Designing an antibody Fv against a DUF5659 domain-containing protein

The target was a DUF5659 domain-containing protein from Katanobacteria.

Target sequence: MRDTNKKYETQNLNLAGALHTKGCTLIDFTKNPDSKITFIFDHYVDCKEYEKQWLLNTLEVKAFEYSQSLKLMKGVLYGDR

Starting Fv, numbered sequentially along each chain (H: marks heavy-chain residues, L: light-chain residues, and target residues have no prefix): VH: EVQLVESGGGLVQPGGSLRLSCAASEFTISDYRMSWVRQAPGKGLEWVSVILESGNTLYADSVKGRFTISRDSSKNTLYLQMNSLRAEDTAVYYCARREYSLALDYWGQGTLVTVSS VL: DIQMTQPPSPLFASVGDRVTITCRASQSINKQLAWYQQKPGKAPKLLIYKASSLLSGVPSRFSGSGSETEFTLTISSLQPDDFATYYCQQSYGLVLTFGQGTKVEIK

The two are predicted to dock like this:
Amino acid sequence: MRDTNKKYETQNLNLAGALHTKGCTLIDFTKNPDSKITFIFDHYVDCKEYEKQWLLNTLEVKAFEYSQSLKLMKGVLYGDR
Amino acid sequence: EVQLVESGGGLVQPGGSLRLSCAASEFTISDYRMSWVRQAPGKGLEWVSVILESGNTLYADSVKGRFTISRDSSKNTLYLQMNSLRAEDTAVYYCARREYSLALDYWGQGTLVTVSS
Amino acid sequence: DIQMTQPPSPLFASVGDRVTITCRASQSINKQLAWYQQKPGKAPKLLIYKASSLLSGVPSRFSGSGSETEFTLTISSLQPDDFATYYCQQSYGLVLTFGQGTKVEIK
Repeated sequence: MRDTNKKYETQNLNLAGALHTKGCTLIDFTKNPDSKITFIFDHYVDCKEYEKQWLLNTLEVKAFEYSQSLKLMKGVLYGDR
Repeated sequence: EVQLVESGGGLVQPGGSLRLSCAASEFTISDYRMSWVRQAPGKGLEWVSVILESGNTLYADSVKGRFTISRDSSKNTLYLQMNSLRAEDTAVYYCARREYSLALDYWGQGTLVTVSS
Repeated sequence: DIQMTQPPSPLFASVGDRVTITCRASQSINKQLAWYQQKPGKAPKLLIYKASSLLSGVPSRFSGSGSETEFTLTISSLQPDDFATYYCQQSYGLVLTFGQGTKVEIK
């Protein structure tokens, strides 16, 4: 269950949405000194593979599910609390 | 073995305040996502609040502005400050540890909060 | 919030029955779902996470399945120890929500 303790981090909102769509779990966030949000995911190995596919422009997601994941990531940015 | 022990429950009047504590053993509380979950008598489970490893906090809409989750790493203890209590807040309050990113794997035995005149 | 719906309680069954408990999410949650068992006077216990992953120490008669919005917990052969209330819980976002619970009672 905790066989990898590494967490995947990204400030890229669109990549974060894609990772979430692919099943990576958003587990935390931090606010950086420049006011940018770092999104923190589990599933480090999977996230790295999806990041590779993202950079090669081969990552595929269902469009509606991606839009829902982006809405969630944007909610973190703007604090819907 | 991992243990979570809640305390601080009791009888309180509407509008009153109460602070719940959850002492953790065999793990460092700040390394895990910690939650409060409540259960009204005869009812189901209701998530109340979470404090994330980073210290970020989130609340259920029903308690926002009234409840504050916090922790004290030096005492390895989770807290829930409950203000402006209402009758509908009457419940057994559990603290729970989140296993990794997925689920609440360890739970305390709960502490009863009764809000009544 | 993502709402989780479970069928009305109670569900009546006999020892040896195959029992299936369902859970529906108000939107796709991409297998980010857990199942808990709770007995009267006790705290809940985690059974299954990520829809189908069995927690270590949970009997193999428990299994979970589902994707997107529809999820099931199955007990392949109900044992006396399995009469309890079962809750689903989504972990799609940072805010968690539980289903209402399904109580499995002796027929």

All structures and binding outcomes here were predicted computationally, and none has been measured.

The first trial, H:L102R/L:V95K, was predicted to be beneficial, and both swaps were kept. Neither original residue had a steady contact with the target. In CDR-H3, the new arginine lay against T25, while the lysine in CDR-L3 just grazed R81. Longer side chains may have helped by reaching the target, though their contributions could not be separated.

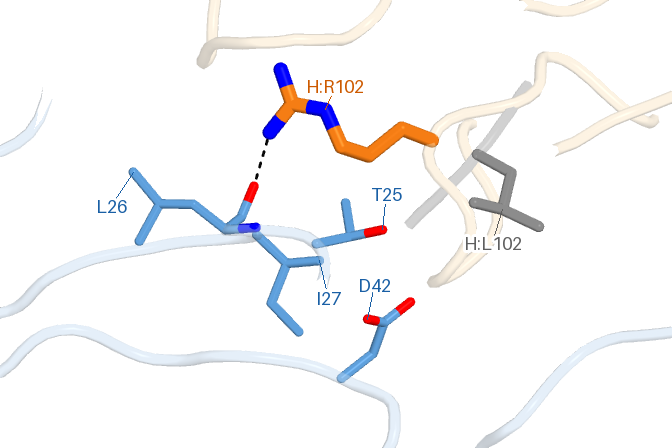
H:L102R near T25, L26, I27 and D42, with the old side chain in gray, the new one in orange and target residues in blue. The close-ups each come from a single predicted structure, whose polar contacts are dashed; some don't hold up in repeat predictions, and the text doesn't count them.

Next came H:S54R/L:N30D, which scored far below the best design so far and was dropped. H:S54 had hydrogen-bonded to D28 through both backbone and side chain, and L:N30 to the backbone of H20 and T21. The variant could not be placed reliably on the target. Arginine may have been too bulky, or aspartate a poor partner for backbone carbonyls.

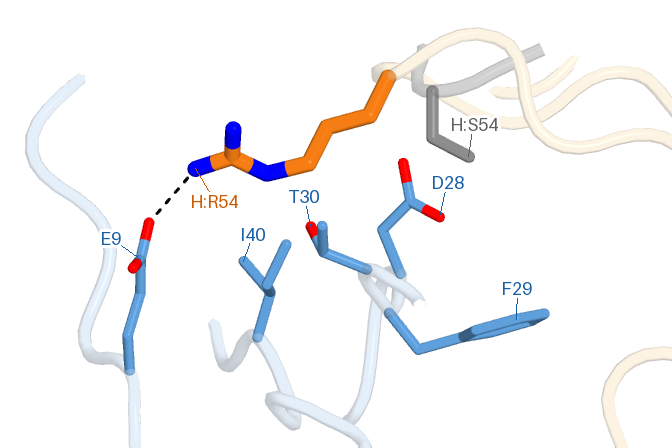
H:S54R with D28, F29 and T30.

H:S54G, tried alone, was predicted to destabilize the complex severely and was discarded. Again, no dependable binding arrangement emerged. Glycine removes the hydroxyl that bonded to D28 and makes a loop more flexible. Together with the arginine result, this suggested that this spot in CDR-H2 needs a small hydrogen-bonding side chain.

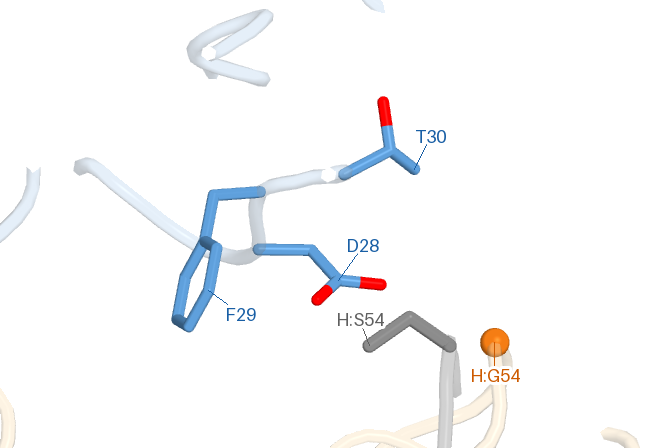
H:S54G beside D28, F29 and T30.

With H:Y100D, the design was expected to be a stronger binder, and the swap was carried forward. The tyrosine had rested against D3. The aspartate formed a salt bridge with K7 and packed against D42, despite their like charges, while L:K95 settled against R81. A short polar side chain probably suited this charged patch better than an aromatic ring.

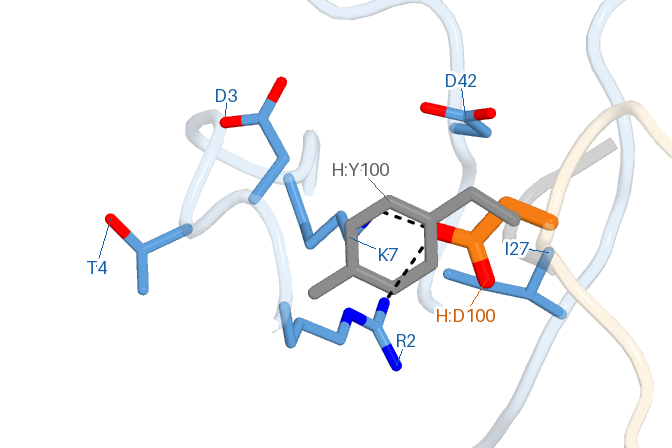
H:Y100D among D3, K7, D42 and their neighbors.

H:Y32H/L:S28N was predicted to be deleterious and was not kept. Neither residue at H:32 engaged the target steadily. In CDR-L1, the asparagine retained serine's hydrogen bond to E65 but lost the backbone bond to Q68. Elsewhere, H:L58 and L:K95 came away from R81. Those losses may have outweighed the gains, which included a salt bridge between H:K64 and D80.

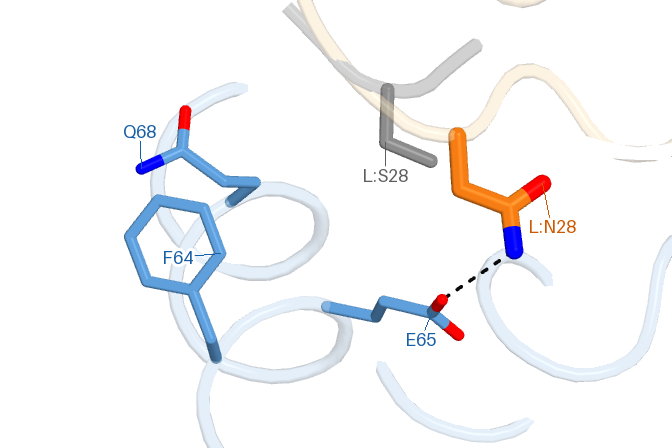
L:S28N next to F64, E65 and Q68.

The pair H:Y32I/H:L58Y was predicted to be neutral, so the best design so far stayed as it was. H:32 still had no steady partner, and the tyrosine at H:58 leaned on F29, whereas the leucine had leaned on R81. H:S101 gained packing with T25 and D42, but H:L52 lost F29, so the changes may simply have canceled out.

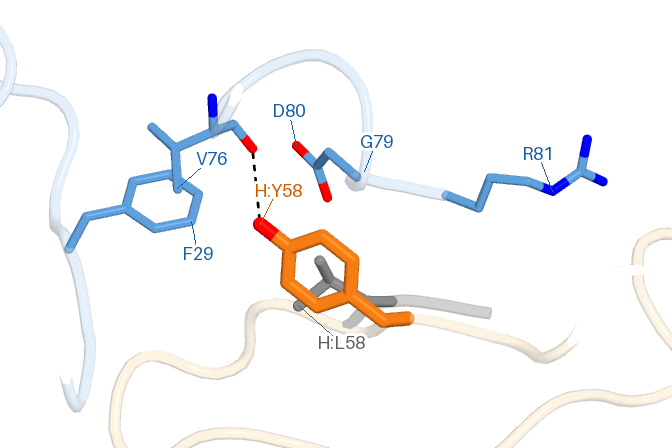
H:L58Y with F29, V76, D80 and R81.

L:L94G was expected to be a much weaker binder and was set aside. The CDR-L3 leucine had nestled against L26, I27 and F29, and without it the model found no convincing complex. Covering this hydrophobic patch, which glycine cannot do, appeared central to the interface.

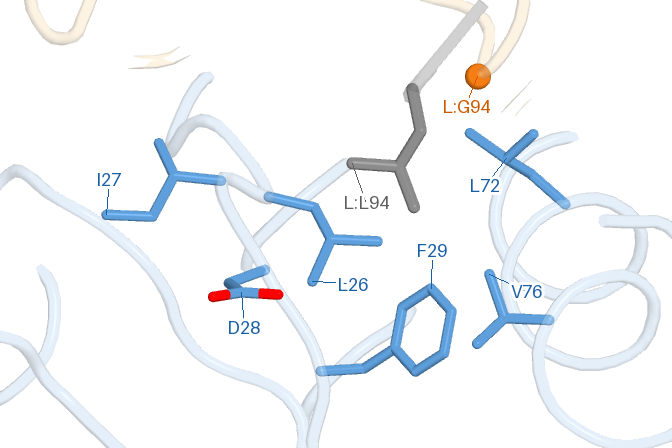
L:L94G facing L26, I27, F29 and nearby residues.

H:Y32L/H:L52W scored far below the best design so far and was also left behind, with its placement on the target uncertain. H:Y32 had no steady contact to lose, but H:L52 had fitted against D28 and F29. Crowding by the large tryptophan was a plausible cause, although that swap was never tried alone.

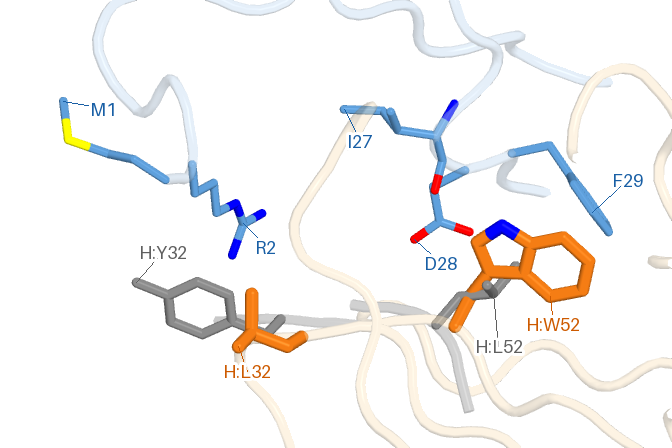
H:L52W and H:Y32L with R2, I27, D28 and F29.

The trial of H:E53K/L:Q32N was predicted to stabilize the complex, and both swaps were adopted. The lysine kept the glutamate's backbone hydrogen bond to D28 and removed a like-charge pairing with that residue, though it introduced another with K7. L:Q32 had only brushed G23, C24 and T25, and the shorter asparagine made no steady contact. H:S101 gained packing with T25 and D42. Relief of repulsion at D28 may have helped, but the light-chain swap could also have contributed.

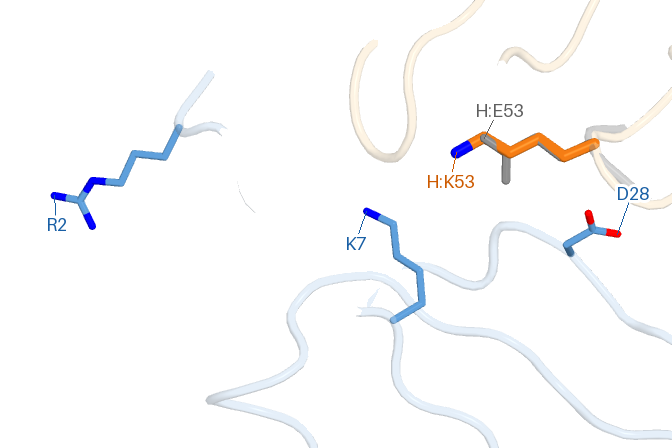
H:E53K near R2, K7 and D28.

H:L58H/L:Q27T was predicted to be strongly deleterious and was not retained. At H:58, a glancing contact with D80 became one with F29. At L:27, a faint contact with Q68 extended to F64. These small differences did not explain so large a drop.

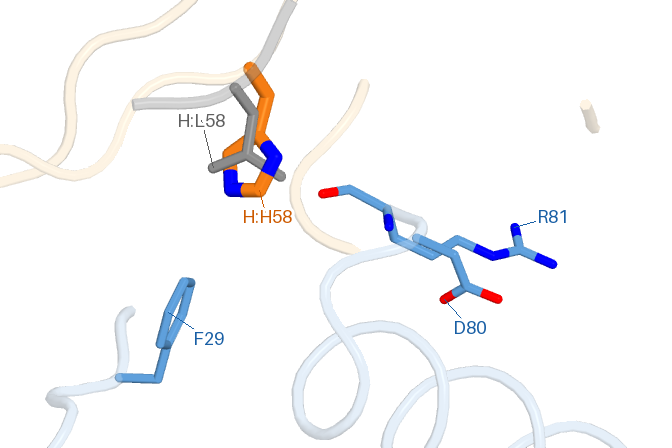
H:L58H with F29, D80 and R81.

For H:Y59F/L:L94V, the prediction was a much weaker binder, and neither swap was kept. The phenylalanine packed against D80, where tyrosine had made no steady contact. The valine met V76 in place of L26, I27 and F29. The light chain also lost hydrogen bonds to E65 and T25, and the salt bridge from framework residue L:E68 to K62. As with glycine, a shorter side chain at L:94 probably left the hydrophobic patch poorly covered, though the heavy-chain swap may have shared the blame.

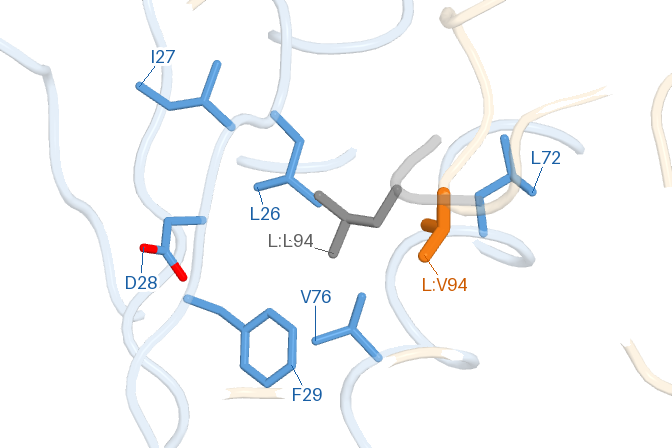
L:L94V with L26, I27, F29 and V76.

H:D100N/L:Y92S scored below the best design so far and was dropped. The asparagine traded the K7 salt bridge for a hydrogen bond. L:Y92 had packed against H20 and L72 and hydrogen-bonded to H20 and S69, all in the target's helices, whereas serine kept only hydrogen bonds to H20. Losing the ring's broad contact was a likely cost, and packing by H:S101 and the bond from L:S28 to E65 disappeared too.

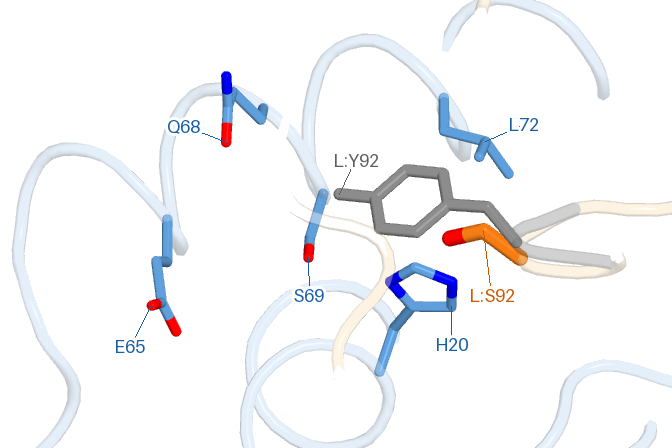
L:Y92S against H20, S69 and L72.

H:R33L/H:D100S was predicted to destabilize the complex and was passed over. The CDR-H1 arginine had packed along I27, which leucine scarcely reached. Serine at H:100 hydrogen-bonded to K7 in place of the salt bridge. Either change could have been responsible.

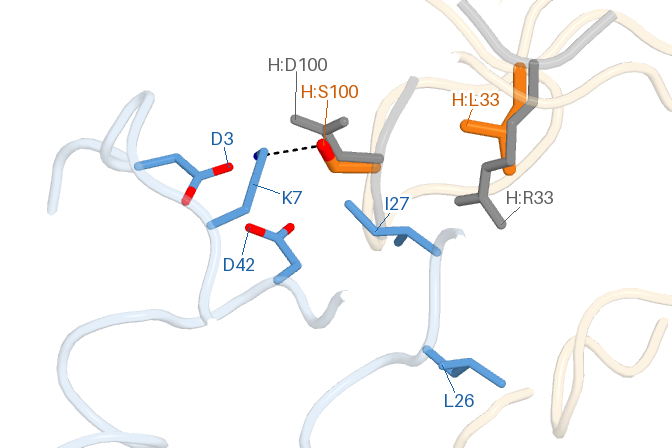
H:D100S and H:R33L near K7, I27 and D42.

With H:N56K/L:Y92Q, the design scored far below the best design so far, and both swaps were discarded. The lysine still lay against F29 but lost asparagine's hydrogen bond to its backbone. The glutamine packed against H20 but gave up L72 and all of the tyrosine's hydrogen bonds. The links from L:K50 to T25 and L:E68 to K62 also vanished. Weakening an anchor on each chain may explain the size of the drop.

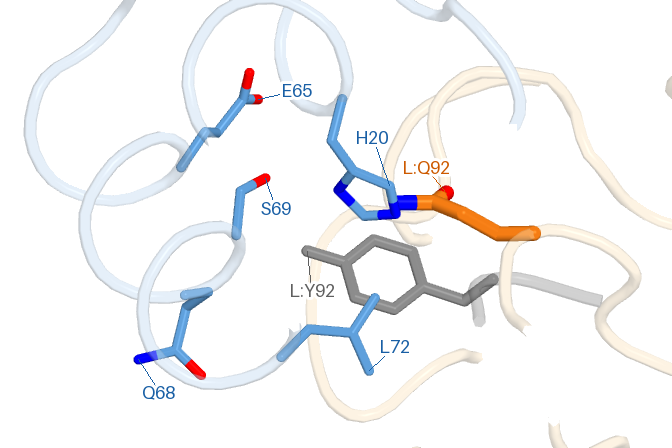
L:Y92Q with H20, S69 and L72.

H:D100N/H:R102N was predicted to be beneficial, and both swaps were kept. H:N100 packed against D42, with neither the K7 salt bridge nor the like-charge pairing. H:R102 had by then no steady contact, whereas H:N102 hydrogen-bonded to the backbone of L26. H:R33 gained a bond to the backbone of I27, though H:S101 lost its hold on T25 and D42. The new backbone bonds may have made the difference. The salt bridge evidently was dispensable here, which pointed to L:Y92S as the likelier problem in the earlier trial with H:D100N.

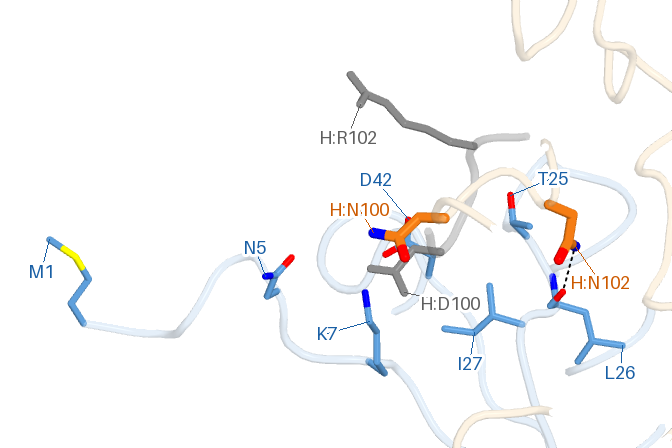
H:D100N and H:R102N with K7, L26, I27 and D42.

This was the best design overall, carrying H:E53K/H:Y100N/H:L102N/L:Q32N/L:V95K relative to the start. It was expected to be a far stronger binder than the starting Fv, and its interface was modeled with confidence.

Final sequence: VH: EVQLVESGGGLVQPGGSLRLSCAASEFTISDYRMSWVRQAPGKGLEWVSVILKSGNTLYADSVKGRFTISRDSSKNTLYLQMNSLRAEDTAVYYCARRENSNALDYWGQGTLVTVSS VL: DIQMTQPPSPLFASVGDRVTITCRASQSINKNLAWYQQKPGKAPKLLIYKASSLLSGVPSRFSGSGSETEFTLTISSLQPDDFATYYCQQSYGLKLTFGQGTKVEIK

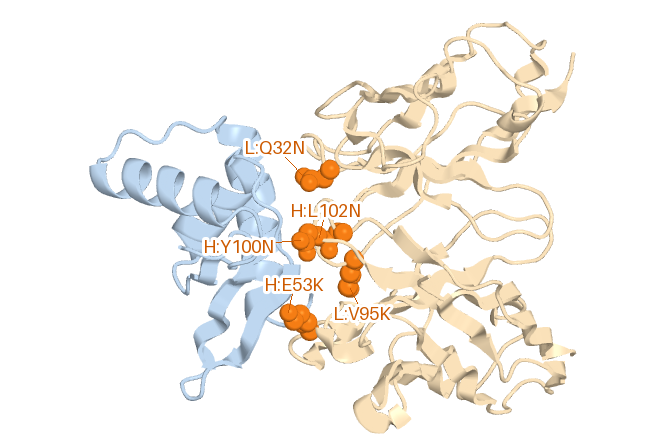
The final complex, with the target in pale blue, the binder in pale orange and side chains that differ from the start as orange spheres.

The predictions favored a binder that grips the target's L26 to F29 stretch with both hydrogen bonds and hydrophobic packing. That meant serine at H:54 for D28, leucine at L:94 over L26, I27 and F29, and leucine at H:52 alongside. H:R33, H:N56 and H:N102 supplied bonds to the backbone. On the helical side, the favored design kept tyrosine at L:92 against H20, S69 and L72, supported by polar contacts from L:S28, L:N30, L:K50 and L:E68. Near K7 and D42, the predictions preferred a short polar residue at H:100 to tyrosine, with no strict need for a charge.

The clearest things to avoid, by these predictions, were removing the H:54 hydroxyl and shrinking L:94. Paired swaps also argued, less directly, against bulk at H:52 or H:54, replacing the L:92 ring or the H:56 amide, and placing an acid at H:53 beside D28.